# Mutating a nanobody against a bacterial BLUF domain protein

The target is a BLUF domain-containing protein from Bradyrhizobium.

Target sequence: MFGTWLYVSISTLEENGNDEIAGIRSNEQSRNPELGLTGVLIFSGRHFAQFLEEPDAGLETMKAAIFRDQRHKGVLTLQSQSAERRRYGRWALAYSGRASFIDRVLSEALRDHDGRKLLSYMDHFVADIR

Starting nanobody: QVQLVESGGGLVQVGGSLRLSCVVSGSDFSIDAVGWYRQAPGKRREMVADIFGDGNTNYAGSVKGRFTISRDNAKKTSYLQMNNVKPEDTGVYYCRLFSLFGYWGQGTQVTVSS

Predicted starting complex, target first:
């Protein structure tokens, strides 16, 4: 069984996010399929969204760390559930950019408290980064 | 950018002791939680121990009472003291930084020999 967590948040990195995001893309760890954590991160310039999945103990520690992380605020849980199988085979930064339609998807998920459309976009982005 | 480097792995006899180190750069280490995980051949990576910035700790049941996790915030380093090691402790040990992005080190091999 895997714990799963989908959230959206407001970035505090609007002006300087590129350097921090670039460091993530160059970290070989984020692409290692042997990690216990899998999922997707999206950075739209003004928002973050992330889907995470891993065994229970690691996910709860990760949630606590993410809620405390000062690079974002207003963390809203959109889904939190158990699953028998992983949704993704690895952890990926699937999108980092300023496309207004991506940011709109994230801001709508935050406003409406509904992650279904967002999760569909995450699946699409993961398929494209292969 | 954040980097994690593990060291201190190697061969150790059953019942022996070994201390692993994880040096973290590029983050505010004092507030982030640090974890140690291990992966044996053919198995998925599993939690061993974690430690929060305030010093609060958690351990997997299989290592409780034998392993001790600690941190030195001035050196941005976490330690895993492994005592009374068993053959099932063999594997690659990874440190992990718990933050918005999740970071892992490259791992250090521990091999327990009889």
């Amino acid at each position: 069984m895997f714990g799963t967590w989908l959230y959206v948040s407001i970035s505090t990195l609007e002006e300087n996010g590129n350097d921090e995001i670039a460091g993530i893309r160059s970290n070989e760890q984020s692409r290692n399929p042997e990690l216990g954590l899998t999922g997707v991160l999206i950075f739209s310039g003004r928002h973050f969204a992330q889907f995470l999945e891993e065994p229970d103990a690691g996910l709860e520690t990760m949630k606590a760390a993410i809620f405390r992380d000062q690079r974002h605020k207003g963390v809203l849980t959109l889904q939190s559930q158990s699953a028998e199988r992983r949704r993704y085979g690895r952890w990926a930064l699937a999108y980092s950019g300023r496309a207004s339609f991506i940011d709109r998807v994230l801001s709508e998920a935050l406003r409406d408290h509904d992650g279904r459309k967002l999760l569909s976009y995450m699946d699409h982005f993961v398929a494209d980064i292969r | 950018q954040v980097q994690l480097v593990e060291s201190g792995g190697g061969l150790v006899q059953v019942g022996g002791s070994l201390r692993l180190s994880c040096v973290v750069s590029g983050s505010d280490f004092s507030i982030d939680a640090v974890g140690w995980y291990r992966q044996a051949p053919g198995k998925r990576r599993e939690m061993v121990a974690d430690i929060f910035g305030d010093g609060n700790t958690n351990y997997a049941g299989s290592v409780k009472g034998r392993f001790t996790i600690s941190r030195d915030n001035a050196k941005k380093t976490s330690y895993l003291q492994m005592n009374n090691v068993k053959p099932e402790d063999t594997g690659v040990y990874y440190c992990r930084l718990f933050s918005l992005f999740g970071y892992w080190g490259q791992g250090t091999q521990v091999t327990v020999s009889s």

All structures and binding outcomes here are computed predictions, not measurements.

The first variant combines Gly55→Asp in CDR2 with Leu100→Pro in CDR3. Gly55 has no lasting contact, while Leu100 nestles against the target's Phe48, Asp69, Arg71 and His72, and its backbone hydrogen-bonds to Gln50 and Asp69. The pair is predicted to weaken binding, so the starting design remains the incumbent, the best so far. No reliable pose emerges. Proline lacks a backbone NH and may disrupt those hydrogen bonds, though Asp55 could also contribute.

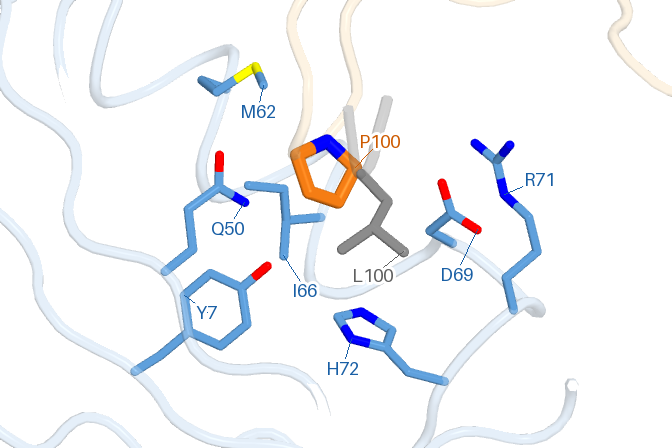
Leu100→Pro overlaid on the incumbent's pose, with the old side chain gray, the new one orange, and target residues including Gln50 and Asp69 blue. Each close-up shows one of several predicted models, with close polar atoms joined by dashes; some don't hold up in repeat predictions, and the text doesn't count them.

Arg96→Tyr and Tyr103→Leu change CDR3 residues that, respectively, form a salt bridge with the target's Glu54 and rest on its Ile24. Predicted binding weakens, and the nanobody's placement becomes uncertain. Tyrosine cannot supply arginine's positive charge, which is one plausible cost.

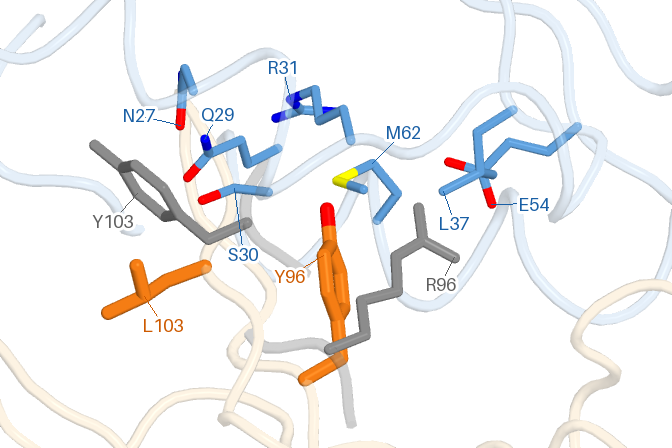
Arg96→Tyr and Tyr103→Leu, with target residues including Asn27, Glu54 and Met62.

Leu100→Thr comes with Phe101→Val. Beside Leu100's niche, Phe101 covers the target's Ile21, Ile24, Leu41, Phe48 and Arg71. This variant is expected to weaken binding and has no dependable pose. The smaller side chains probably cannot fill this largely hydrophobic patch in the original arrangement.

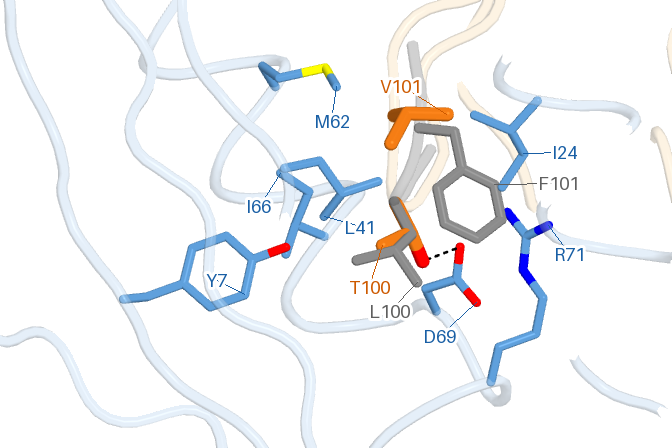
Leu100→Thr and Phe101→Val near the target's Ile24, Leu41 and Asp69.

Leu100→Val and Phe101→Leu keep both residues hydrophobic where they meet the target's Phe48 and Arg71. Modelled binding weakens, with no trustworthy structure to inspect. Greasiness alone seems insufficient, and size and shape likely matter too.

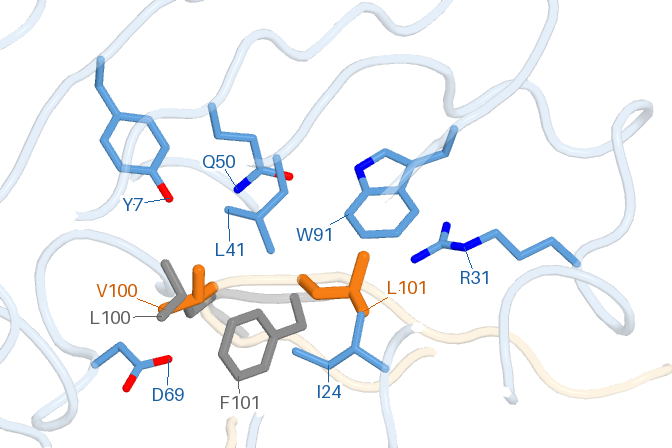
Leu100→Val and Phe101→Leu near the target's Ile24, Leu41 and Gln50.

Arg96→Lys and Ser99→Thr are conservative mutations at the salt bridge to the target's Glu54 and a hydrogen bond to its Arg71. Together they are predicted to weaken binding, and the pose is unresolved. Lysine keeps the charge but may lack arginine's reach, or threonine's extra methyl group may crowd the loop.

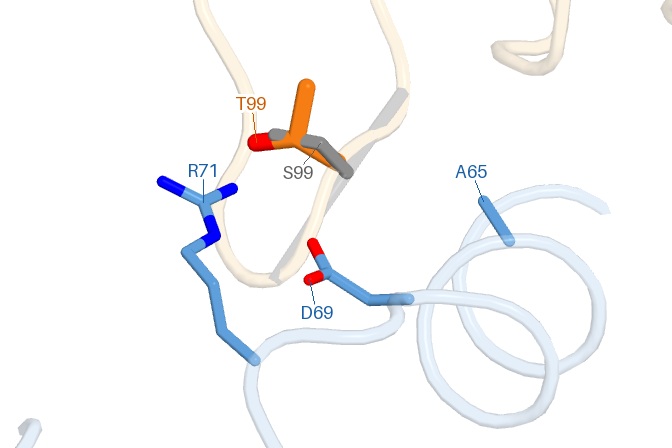
Ser99→Thr beside the target's Ala65, Asp69 and Arg71.

Another variant pairs Ser99→Thr, at that same hydrogen bond, with Val34→Ile, at a CDR1 position with no persistent target contact. Computed binding weakens, and no clear pose forms. Thr99 is the common suspect in these two variants, but it is never tested alone.

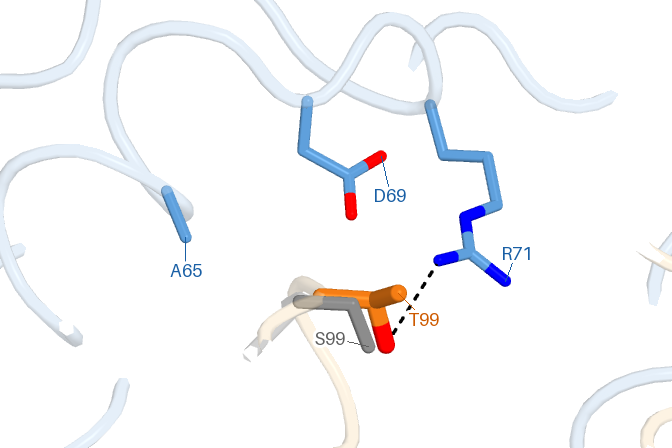
Ser99→Thr in this variant, with the target's Ala65, Asp69 and Arg71.

Ser99→Ile and Phe101→Val remove the hydroxyl that bonds to the target's Arg71 and the ring that lies against its Ile24 and Phe48. Predicted binding is about unchanged, and the incumbent stays. The nanobody shifts, putting Ile99 on the target's Ile24 and Val101 on its Ser26 and Trp91. The binder's Asp32 gains a salt bridge to target Arg71, Phe52 meets target Ala65, and the Gly102 backbone bonds to target Ser26. These contacts may offset the missing ring.

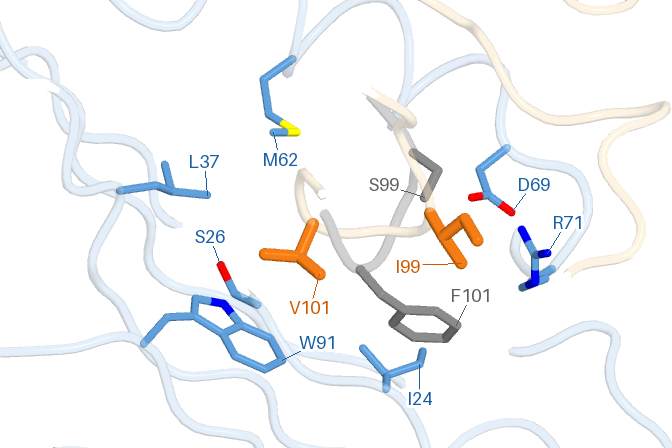
Ser99→Ile and Phe101→Val, with the target's Ile24, Ser26, Arg71 and Trp91.

Arg96→Ala and Phe98→Pro replace the partner of the target's Glu54 and a ring lying on its Thr61 and Met62. Binding is predicted to weaken. The new contacts cannot be assigned, but losing both charge and packing surface is a reasonable explanation.

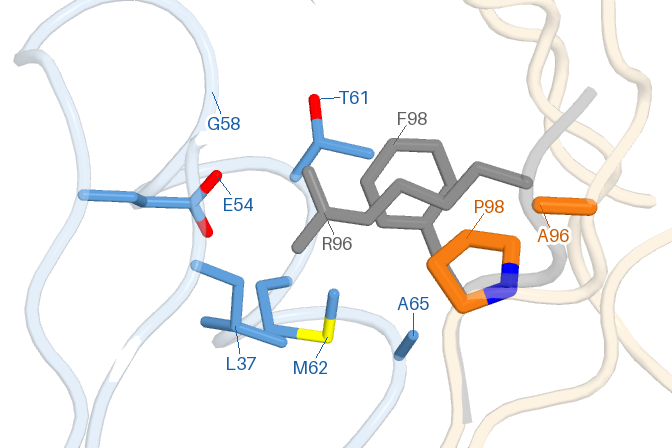
Arg96→Ala and Phe98→Pro near the target's Glu54, Thr61 and Met62.

Ser99→Val and Tyr103→Gln alter the residues touching the target's Arg71 and Ile24, respectively. The prediction is weaker binding, without a settled pose. Valine's side chain cannot hydrogen-bond and glutamine offers less nonpolar surface, so either could be responsible.

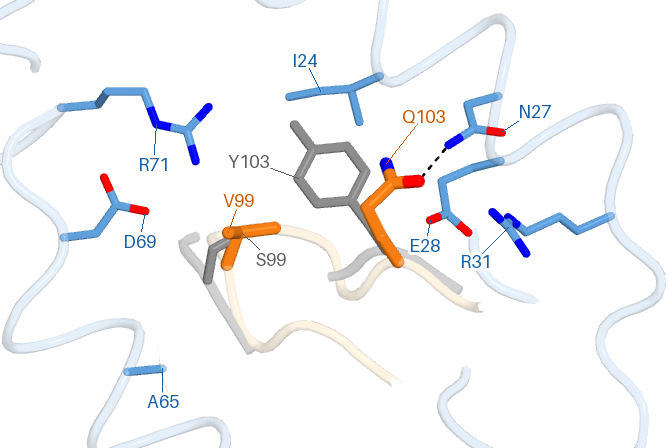
Ser99→Val and Tyr103→Gln near the target's Ile24, Asn27 and Arg71.

Arg96→Tyr returns alongside Phe101→Leu, changing both the bridge to the target's Glu54 and the packing around its Leu41 and Phe48. This is expected to weaken binding, and the geometry is uncertain. Each mutation has now fared poorly with different partners, hinting that the charge and the ring are both useful.

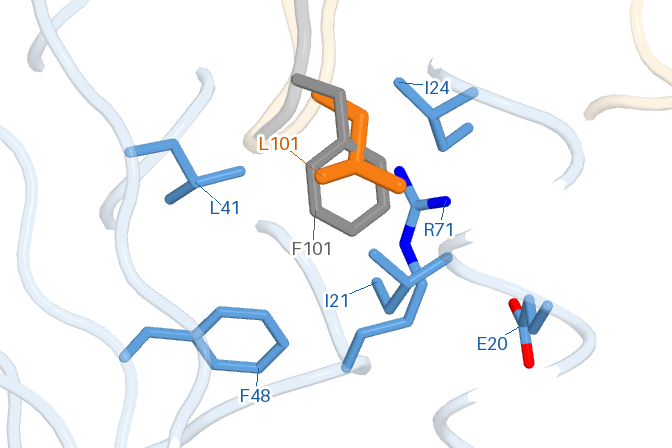
Phe101→Leu among the target's Ile21, Ile24, Leu41 and Phe48.

Asp50→Ser changes a CDR2 residue hydrogen-bonded to the target's Thr61, while Leu100→Ile moves the branch point of the side chain against its Phe48 and His72. The variant is predicted to strengthen binding and becomes the incumbent. Ile100 keeps leucine's contacts and backbone bonds and also reaches the target's Leu41. Ser50 only grazes Thr61, and the binder's Met47 picks up target Ala57. A closer hydrophobic fit may explain the gain, as may removing a charge from the interface.

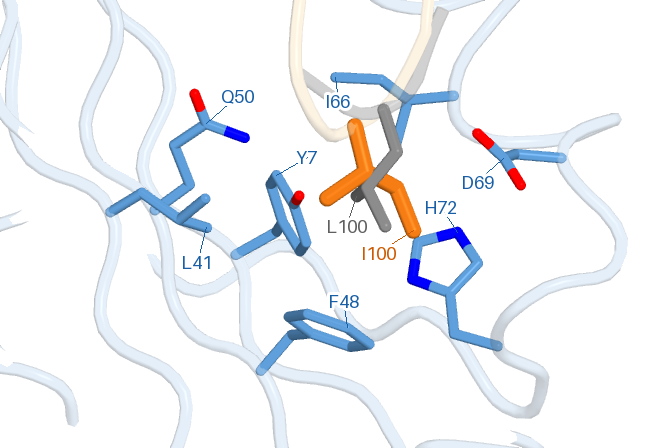
Leu100→Ile among the target's Leu41, Phe48, Gln50 and His72.

On this new background, Ile100→Val trims a carbon from the residue touching the target's Leu41 and Phe48, and Tyr103→Thr replaces a ring now resting on its Asn27. Predicted binding weakens sharply, leaving no credible pose. Valine may underfill the niche, although the lost tyrosine could matter as much.

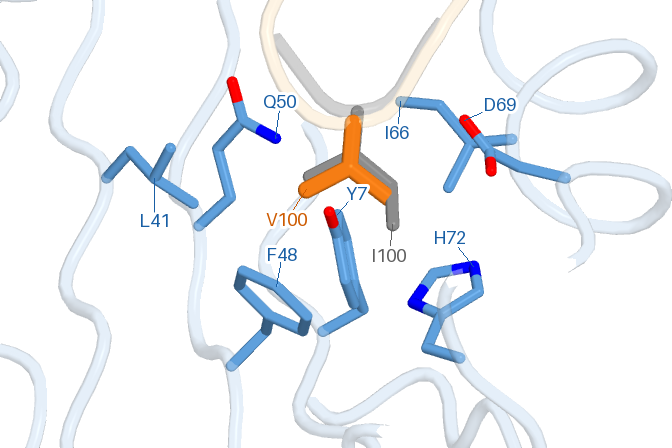
Ile100→Val among the target's Leu41, Phe48, Gln50 and His72.

Asp32→Glu lengthens a CDR1 residue with no stable contact, and Phe98→Met puts a flexible chain where the ring meets the target's Thr61 and Met62. Modelled binding strengthens, and both mutations are carried forward. Glu32 forms a salt bridge with the target's Arg71, presumably thanks to its extra reach. Met98 retains the ring's partners, and the binder's Arg96 now also leans on target Met62, while Met47 leaves target Ala57. The benefit could come from the charge pair, the repacking or both.

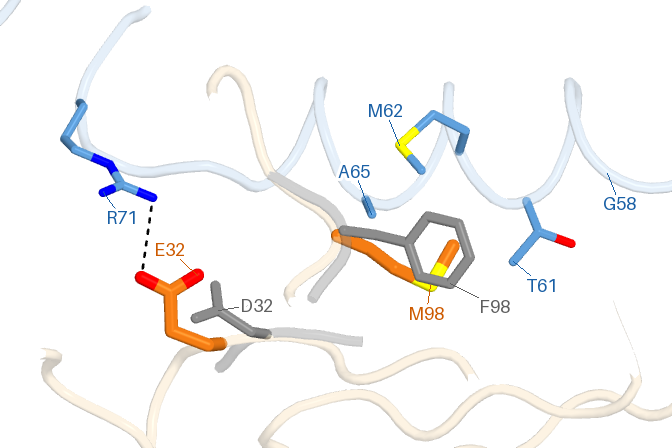
Asp32→Glu and Phe98→Met, with the target's Thr61, Met62 and Arg71.

Ile31→Pro and Ala33→Val modify CDR1 residues that only brush the target's Gln70 and Ala65, respectively. They are predicted to strengthen binding, making this variant the incumbent. Val33 now sits snugly against Ala65, while Pro31 stays at the fringe. Valine plausibly fills a small gap, and proline may stiffen the loop.

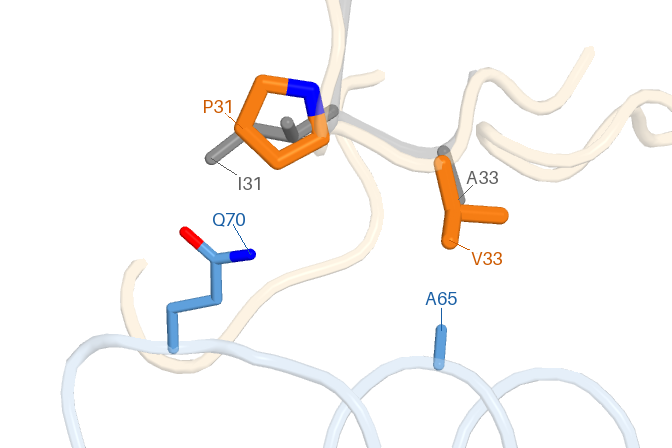
Ile31→Pro and Ala33→Val beside the target's Ala65 and Gln70.

Ser99→Ile enlarges a residue now skimming the target's Met62, Ile66, Asp69 and Arg71, and Ile100→Leu restores the original side chain by its Leu41 and Phe48. Computed binding weakens greatly. Ile99 presses on target Asp69, and Leu100 keeps isoleucine's contacts while adding target Ile66. The binder's Trp104 and Gly105 gain target Arg31, but Arg45 loses its hydrogen bond to target Leu35, Tyr94 comes off that residue, and Phe52 leaves target Ala65. Added bulk in the loop may be nudging the wider interface out of place.

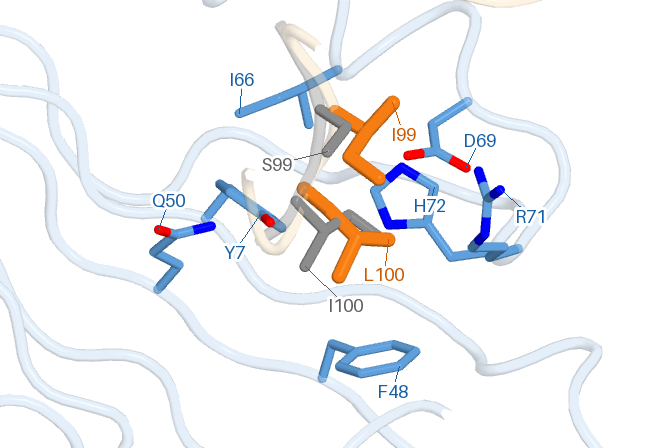
Ser99→Ile and Ile100→Leu near the target's Phe48, Ile66 and Asp69.

Pro31→Leu and Val33→Leu enlarge the residues that lightly touch the target's Gln70 and sit against its Ala65. Binding is predicted to be much weaker. The leucines keep those contacts and the binder's Ser99 bonds to target Arg71, yet Phe52 loses target Ala65 and Trp104 loses target Leu35. Leu33 may be too long for the space it shares with Phe52, and the loop may also miss proline's rigidity.

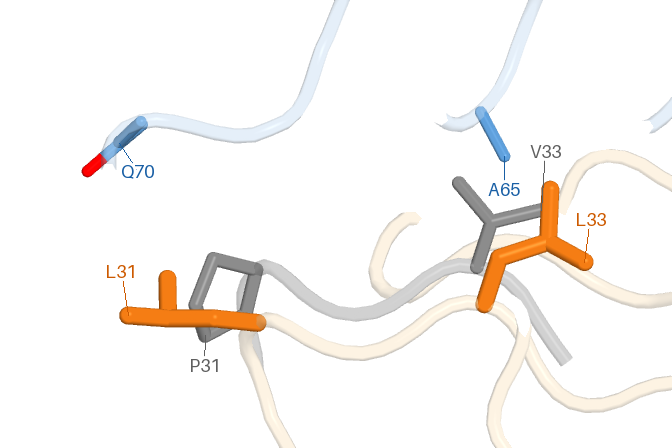
Pro31→Leu and Val33→Leu beside the target's Ala65 and Gln70.

Ser99→Gly removes a side chain in glancing contact with the target's Asp69 and Arg71, and Ile100→Tyr brings a ring to the niche by its Leu41 and Phe48. Expected binding drops steeply, and no convincing pose remains. Tyrosine is probably too large here, and glycine may loosen the loop.

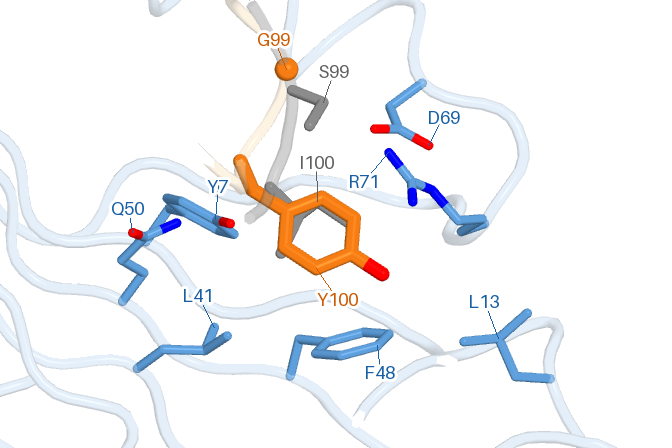
Ser99→Gly and Ile100→Tyr near the target's Leu41, Phe48 and Asp69.

Asp54→Val replaces the nanobody's salt-bridge partner for target Arg68, and Phe101→Arg puts a charge where the ring covers the target's Glu20, Ile21, Ile24, Leu41, Phe48 and Arg71. The pair is predicted to weaken binding severely. Val54 hardly reaches Arg68. Arg101 bonds to the backbone and carboxylate of target Glu20 and still touches Ile24, but lies against the like-charged Arg71. The binder's Arg44 gains target Pro55, while the Arg45 hydrogen bond and Tyr94 packing at target Leu35 vanish, as does Arg96's bridge to target Glu54. The new charge pair apparently cannot repay the repulsion and lost contacts.

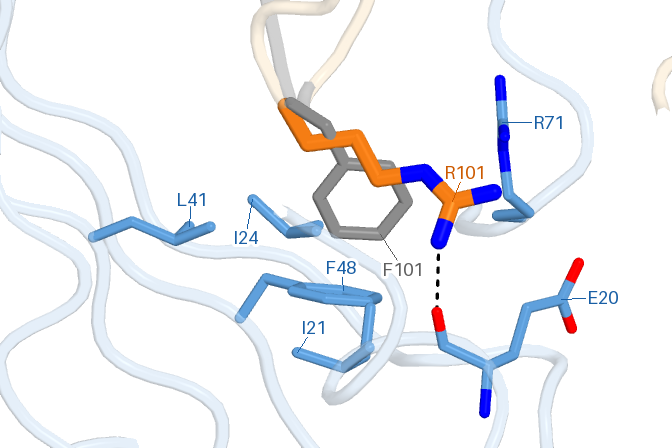
Phe101→Arg among the target's Glu20, Ile24, Phe48 and Arg71.

The best design overall carries Ile31→Pro, Asp32→Glu, Ala33→Val, Asp50→Ser, Phe98→Met and Leu100→Ile. It is predicted to bind far more strongly than the starting nanobody, with a confidently modelled interface.

Final nanobody: QVQLVESGGGLVQVGGSLRLSCVVSGSDFSPEVVGWYRQAPGKRREMVASIFGDGNTNYAGSVKGRFTISRDNAKKTSYLQMNNVKPEDTGVYYCRLMSIFGYWGQGTQVTVSS

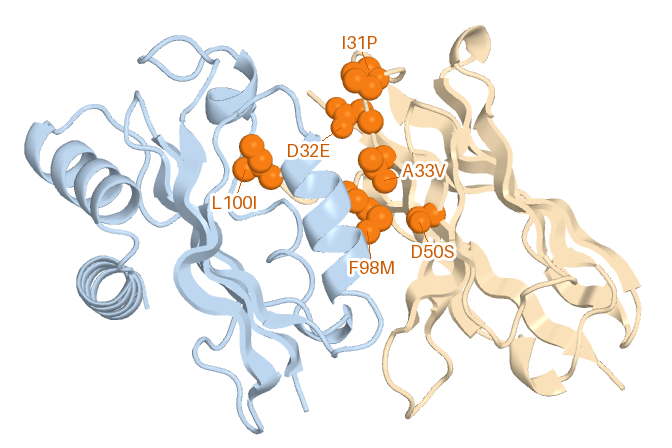
The whole complex, with the target pale blue, the nanobody pale orange and the mutated side chains as orange spheres.

For this target, the predictions favor a hydrophobic CDR3 anchor. Ile100 fits against the target's Leu41 and Phe48, with its backbone bonding to Gln50 and Asp69. Phe101 covers the neighboring patch around target Ile21 and Ile24, and Met98 lies on target Thr61 and Met62. Around the anchor they favor complementary charges: Glu32 for target Arg71, Asp54 for target Arg68, and Arg96 and Arg45 for target Glu54. Val33 and Phe52 add packing at target Ala65, as do the framework's Tyr94 and Trp104 at target Leu35.

Because the mutations come in pairs, individual preferences remain inferences. In this pose, the predictions favor keeping serine at nanobody position 99 and tyrosine at 103. They argue against replacing Arg96, putting proline, a smaller side chain or tyrosine at 100, shrinking Phe101 or making it positive, and growing position 33 from valine to leucine.